Varying a minibinder against adenosylcobinamide kinase

The target is a bacterial adenosylcobinamide kinase: MSRKQEHIEASAQSAPQLILVLGGARSGKSNFAEQLADRSGSKVAFIATATAGDEEMRDRIARHQAARPQGWQTIEEPLELARAVQQAASIADVIVLDCMTLWLSNWLASRDGADFDEVPGPHEEHRRDAGQEIEALLHTFASQEPQKTLIVVSNEVGLGLVPSYALGRLYRDVLGRINQQLAAAASRVYLMVAGLGVDVKRLHEEAML

The starting binder is: NPNRIMSPEEQRRVYEEARRIAEESKSKEEAMERIREYLKAYKKAVGNSRSIRHGLKLIYLLMFLELSGLI

A model of the two together, with the target as the first chain:
Amino acid sequence: MSRKQEHIEASAQSAPQLILVLGGARSGKSNFAEQLADRSGSKVAFIATATAGDEEMRDRIARHQAARPQGWQTIEEPLELARAVQQAASIADVIVLDCMTLWLSNWLASRDGADFDEVPGPHEEHRRDAGQEIEALLHTFASQEPQKTLIVVSNEVGLGLVPSYALGRLYRDVLGRINQQLAAAASRVYLMVAGLGVDVKRLHEEAML
Amino acid sequence: NPNRIMSPEEQRRVYEEARRIAEESKSKEEAMERIREYLKAYKKAVGNSRSIRHGLKLIYLLMFLELSGLI
């Protein structure tokens, strides 16, 4: 392979294509996902999972809506990912979902139970229930006619120090499971290093040969 | 009032106050403790509706993520 195939060919595909973009804060993961979508030449819908008060997200949405040639359609959906993907698929061929980390915050906040400052219940229950949400998302995405491309932005977790707070450990455990679940379904998985995206799933598959 | 709604604008103002507390704090640990106390006082003052609990939990989680370098 003398040339990377970083461009999306959604219009020519007969099967759905899931791309996962992982990175740390300020790694360029959102910008990279946007570049992939923009270079596709296809109509794009952008799903924003941030809540009110996120001025950076508001600025990104405004820029996307102004983009040429097509302008991006924006869906602000902090919780209902499968519904958002259904809506996005009705108006676009390429869908950007930014991001799973903020979705997980919204989702954990929406769960009944302990007060805001208490350690949530068993990690395995959260992993199981969050995993069911991801399965619903993937099922909805895979069932679209015609087939779509979905680019998901998420934080890489597990490369840093073990968090000192129980909440940090919960985030790492649940988001790590979500990321593995998404990666298993994805055709490409990019890890952002210093603004550069490396297709780690392709490298992994080559090493296992 | 069990039907008290925390509007997006109220969420933004409380979040901005939590961020200011963090900026004035000497460590992540101090920041999180001071934010916890602020949010507890806020809840006591305005009530403990489902909407308030949800909004305050989200703010607490987001501040944790910011101070942890995840967002």

All structures here are computed, and every effect on binding is inferred from those models rather than measured.

Q: Does K28D, in the binder's second helix, weaken binding?

A: No, it is predicted to strengthen it. Lys28 rests against the target's Tyr165, while the shorter, acidic Asp28 has no lasting contact. Elsewhere, binder Leu65 gains target Thr101, and binder Leu70 packs against target Asn155 and Val157. The benefit may come from losing the lysine and letting the binder settle differently. This variant becomes the incumbent.

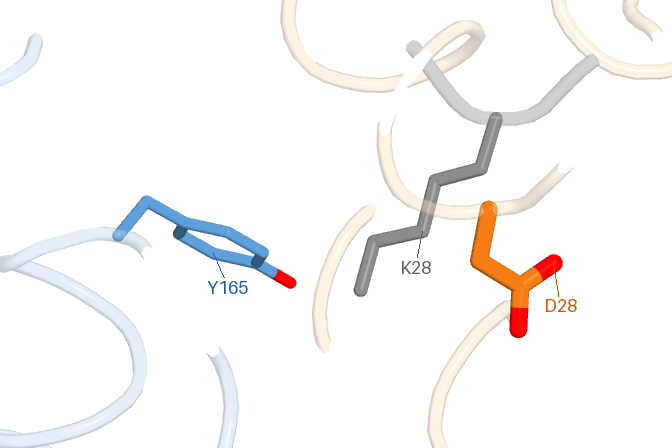
K28D beside target Tyr165, with the old side chain gray, the new one orange and target residues blue. These views use one predicted model apiece and draw its polar contacts as dashes; the description keeps to bonds found in a majority of the models.

Q: Where does L65K, in the third helix, stand relative to the incumbent?

A: Behind it in predicted binding. Leu65 packs against the target's Thr101 and Tyr171. Lysine keeps Tyr171, trades Thr101 for Leu102 and hydrogen-bonds to Ser105, while binder Leu58 loses that serine. The new bond probably cannot repay the cost of putting a charge in a partly greasy site.

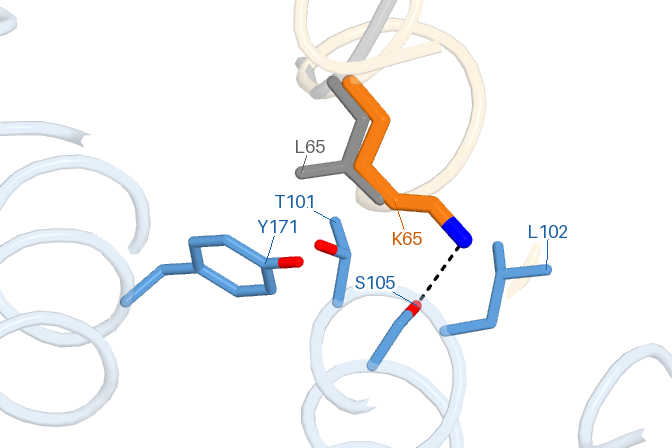
L65K with target Thr101, Leu102, Ser105 and Tyr171.

Q: Could R12E, in the first helix, weaken the interaction?

A: Unlikely; predicted binding stays similar. Arg12 only grazes the target's Glu56, and glutamate finds no regular partner. Target Asp117 switches its salt bridge from binder Arg36 to Lys43. Position 12 seems too peripheral for charge reversal to matter, and the incumbent stays.

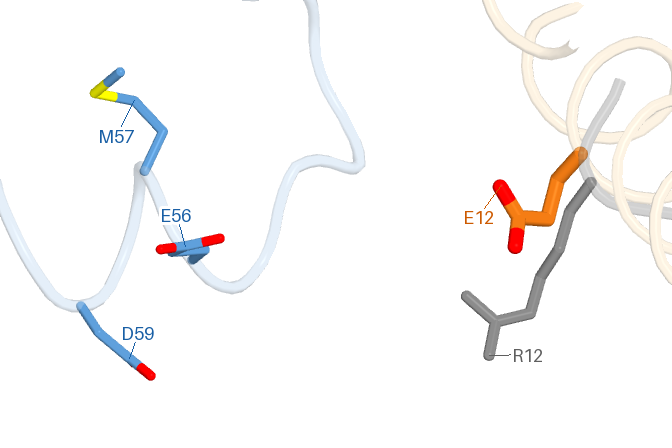
R12E near target Glu56, Met57 and Asp59.

Q: Does the L65Y variant hold the target more tightly?

A: Seemingly not; its modelled grip loosens greatly. Tyrosine keeps the target's Thr101 and reaches Leu102, but gives up leucine's contact with Tyr171. A large, rigid ring may be the wrong shape for this space.

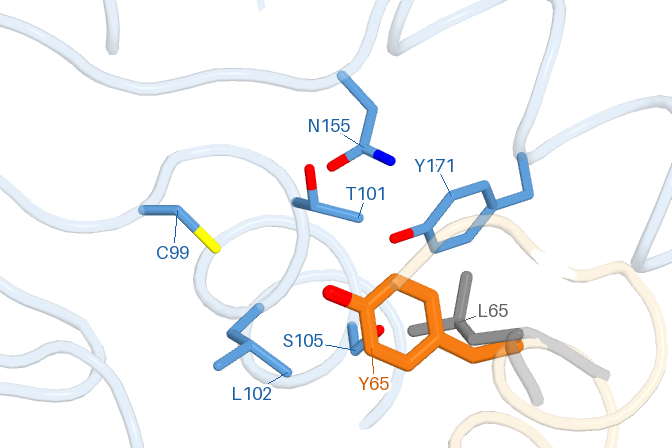
L65Y among target Thr101, Leu102, Ser105 and Tyr171.

Q: Would H54L, in the third helix, disrupt binding?

A: Yes, binding is predicted to suffer. His54 lies against the target's Ala109 and Ser110. Leucine keeps Ser110 but exchanges Ala109 for Asp112. A hydrocarbon side chain has little to offer a hydroxyl and a carboxylate, so this polar spot probably suits histidine better.

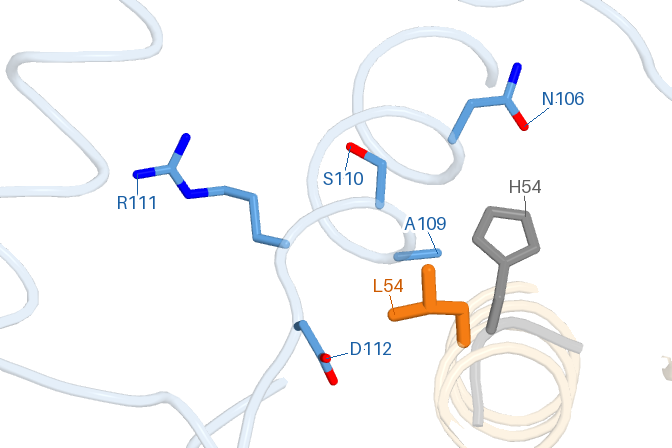
H54L near target Ala109, Ser110 and Asp112.

Q: What's D28S likely to do to binding?

A: Likely nothing, the model suggests. Neither Asp28 nor Ser28 stays in touch with the target, although binder Leu70 slips off target Val157. The earlier gain therefore seems not to require a negative charge here. The incumbent keeps Asp28.

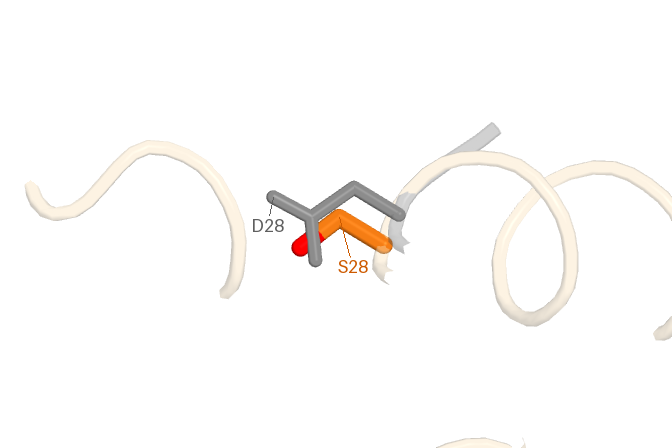
D28S, with no target residue close enough to be drawn.

Q: Does Q11Y, in the first helix, weaken binding?

A: Yes, in the prediction it does. Gln11 has no persistent contact, whereas tyrosine reaches the target's Gly53. Binder Arg12 and Tyr15 now meet target Asp54, and binder Arg19 forms a salt bridge with it, while binder Leu70 loses target Val157. These mostly added contacts do not explain the decline.

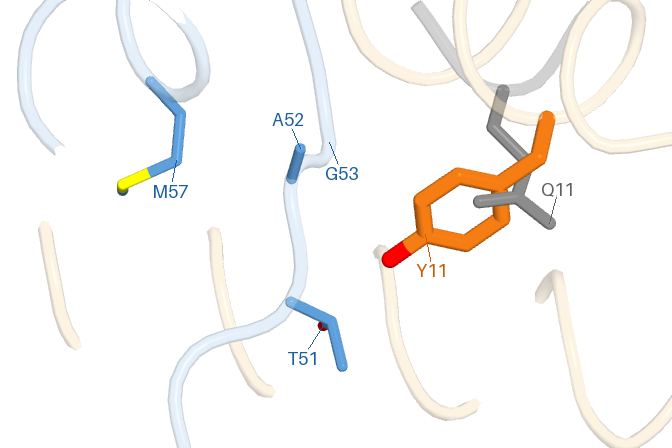
Q11Y near target Thr51, Ala52, Gly53 and Met57.

Q: Where does E29D, in the second helix, stand against the incumbent?

A: Level with it in predicted binding. Both acids merely brush the target's Ser164, so shortening the side chain plausibly matters little. Binder Tyr60 picks up target Tyr165 without evident benefit, and the change is not kept.

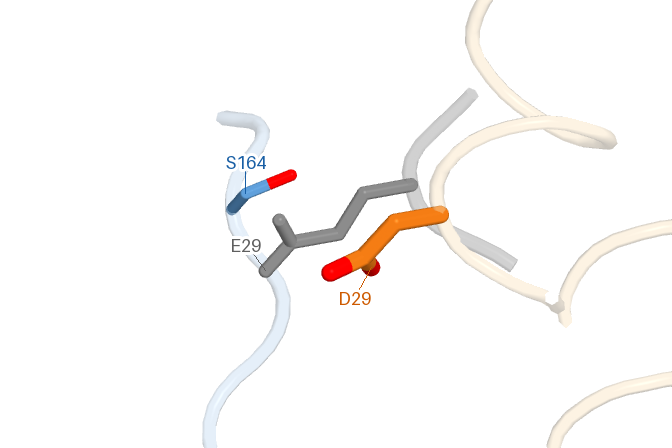
E29D beside target Ser164.

Q: Could G69I, in the binder's tail loop, weaken the interaction?

A: Unlikely; the computed binding is about the same. Gly69 only skims the target's Ala25, while Ile69 makes a backbone-to-backbone hydrogen bond with it, which does not directly use the new side chain. Farther off, binder Lys43 gains a salt bridge as Arg36 and Arg50 lose theirs. Gains and losses may cancel, and Gly69 stays.

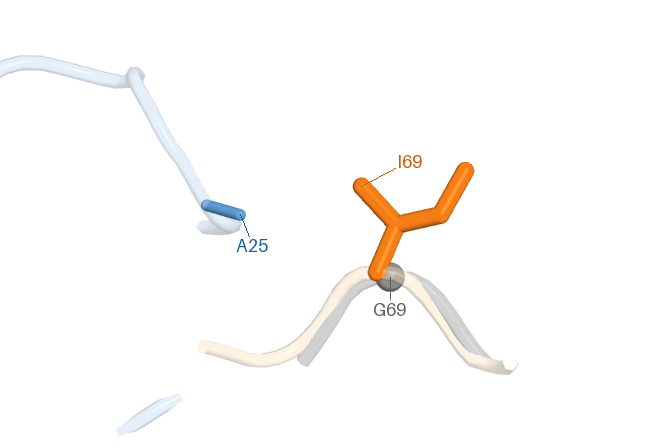
G69I beside target Ala25.

Q: Does the R36V variant, changed in the second helix, hold on more tightly?

A: Seemingly yes, according to the model. Arg36 packs against the target's Phe116 and Asp117 and forms a salt bridge with the latter. Valine instead lies against target Tyr165. Binder Lys40 and Lys43 take over at Asp117, and binder Asn48 hydrogen-bonds to target Asp115, though binder Phe64 loses Tyr165. A small hydrophobic residue may suit these aromatic surroundings while the lysines handle the charge. This variant is the new incumbent.

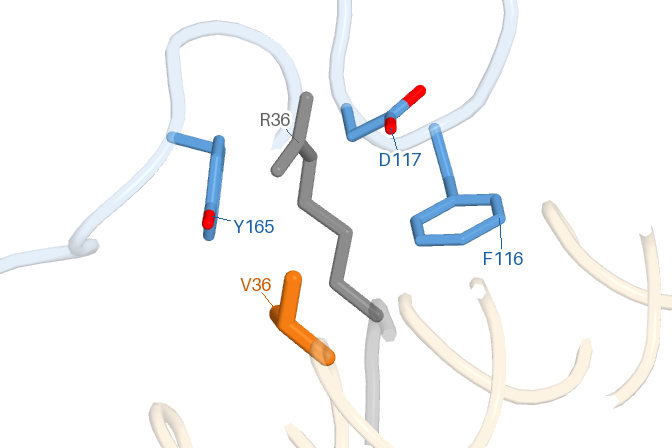
R36V with target Phe116, Asp117 and Tyr165.

Q: Would L61V, in the third helix, disrupt binding?

A: Yes, predicted binding weakens. Valine touches the same target residues as leucine, namely Ser105, Leu167 and Tyr171, but being shorter it probably fills the space less well. Binder Arg53 also loses its salt bridge to target Asp115, and binder His54 its hydrogen bond to target Asp112.

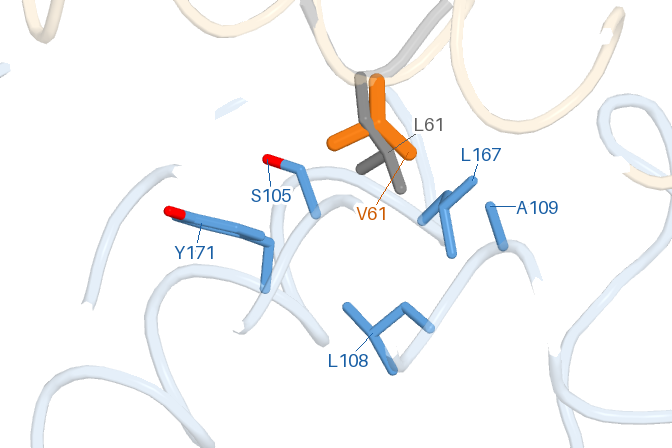
L61V among target Ser105, Leu167 and Tyr171.

Q: What's L65I likely to do to binding?

A: Likely enhance it, going by the prediction. Isoleucine keeps leucine's target partners, Thr101 and Tyr171, and its different branching may fit them more snugly. Binder Val36 gains target Phe116 and binder His54 hydrogen-bonds to the backbone of target Arg111, while binder Lys43 and Asn48 let go of target Asp115. The incumbent now carries Ile65 alongside Asp28 and Val36.

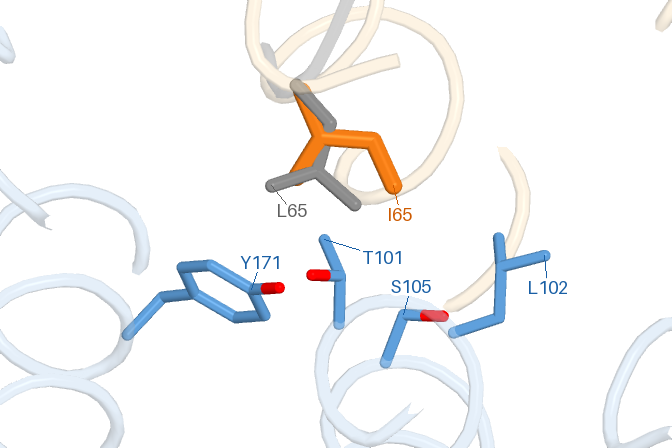
L65I with target Thr101, Leu102, Ser105 and Tyr171.

Q: Does F64G, in the third helix, weaken binding?

A: Yes, it is expected to. Phe64 nestles among the target's Leu161, Pro163, Gly168, Tyr171 and Arg172. Glycine offers only a backbone hydrogen bond to target Tyr165, and binder Val36 loses its aromatic partners. Removing the ring presumably leaves a hydrophobic hollow empty, and glycine may also loosen the helix.

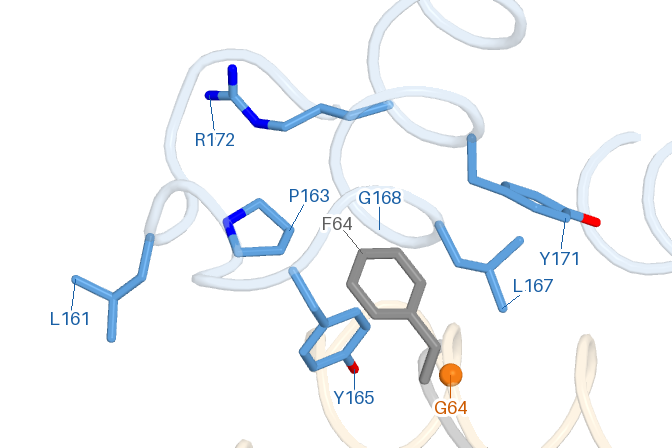
F64G amid target Leu161, Pro163, Tyr165, Gly168, Tyr171 and Arg172.

Q: Where does L61A stand relative to the incumbent?

A: Far behind it in predicted binding. Alanine retains the target's Ser105 but cannot reach Leu167 or Tyr171, and binder His54 comes away from target Arg111. Together with the valine variant, this suggests that position 61 needs leucine's reach and hydrophobic bulk.

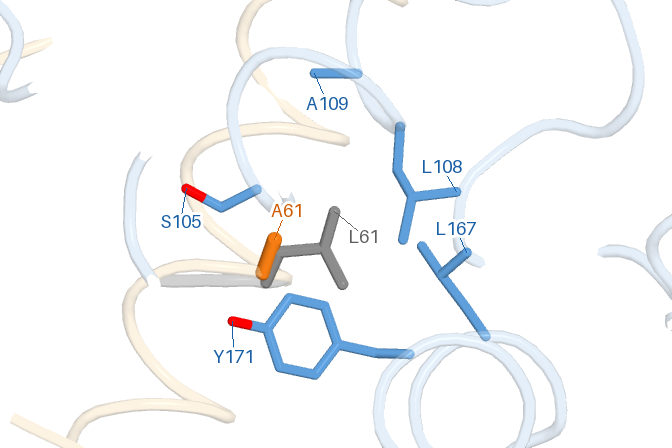
L61A among target Ser105, Leu167 and Tyr171.

Q: Could I65Q weaken the interaction?

A: Yes, the model says it likely does. Glutamine preserves packing with the target's Thr101 and Tyr171 and adds hydrogen bonds to Ser105 and Tyr171. Binder His54, however, loses its bonds to target Arg111 and Asp112. As with lysine, new hydrogen bonds seem a poor trade for a compact hydrophobic side chain.

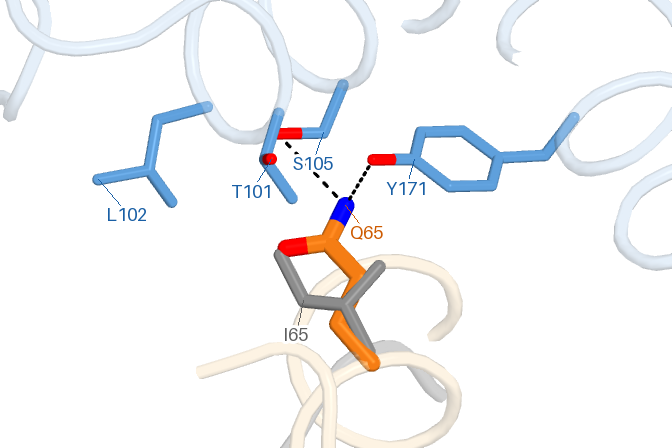
I65Q with target Thr101, Ser105 and Tyr171.

Q: Does the K57F variant, changed in the third helix, hold on more tightly?

A: Seemingly not; its predicted grip is much looser. Lys57 packs against the target's Leu108, Ala109 and Leu167 while hydrogen-bonding to the backbone of Leu108, Arg111 and Gly113. Phenylalanine extends the packing to target Ala114, Asp115, Phe116 and Val119, but cannot make those bonds. Salt bridges from binder Lys43 to target Asp117 and binder Arg50 to target Asp112 also break. Lysine's amino group probably caps the end of a target helix, a job no plain ring can do.

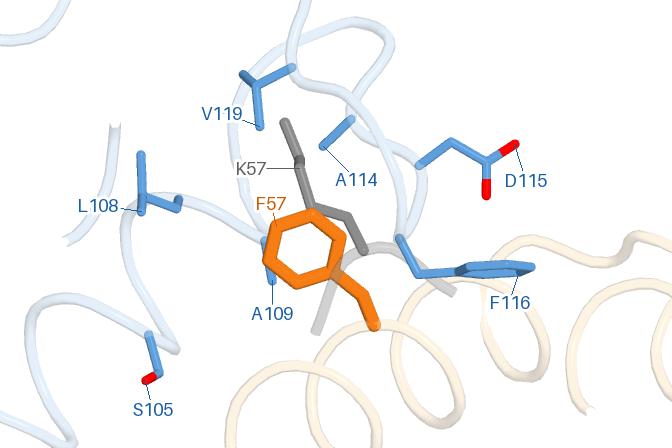
K57F near target Leu108, Ala109, Ala114, Asp115, Phe116 and Val119.

The best design combines K28D, R36V and L65I, and is predicted to bind far better than the start: NPNRIMSPEEQRRVYEEARRIAEESKSDEEAMERIVEYLKAYKKAVGNSRSIRHGLKLIYLLMFIELSGLI

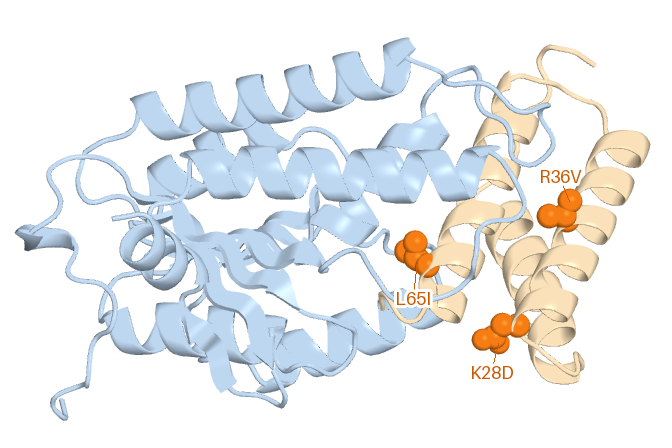
The final complex, with the target pale blue, the binder pale orange and side chains that differ from the start as orange spheres.

The predictions favor a hydrophobic core on the binder's third helix, gathered around the target's Tyr171. Position 61 wants leucine over smaller residues, position 64 its aromatic ring, and position 65 isoleucine over leucine, with charged, polar and aromatic replacements faring worse. Beside this core, binder Lys57 and His54 supply hydrogen bonds to the target's backbone, and hydrophobic substitutes are best avoided.

On the second helix, the models favor valine at 36, against target Phe116 and Tyr165, and a short residue such as aspartate or serine at 28. In the final model, binder Lys43, Arg50 and Arg53 pair with target Asp117, Asp112 and Asp115, though their contributions are untested. Binder positions 12, 29 and 69 tolerate the changes tried, while tyrosine at 11 is disfavored. Throughout, matching a side chain's shape and chemistry to its site appears to count for more than adding contacts.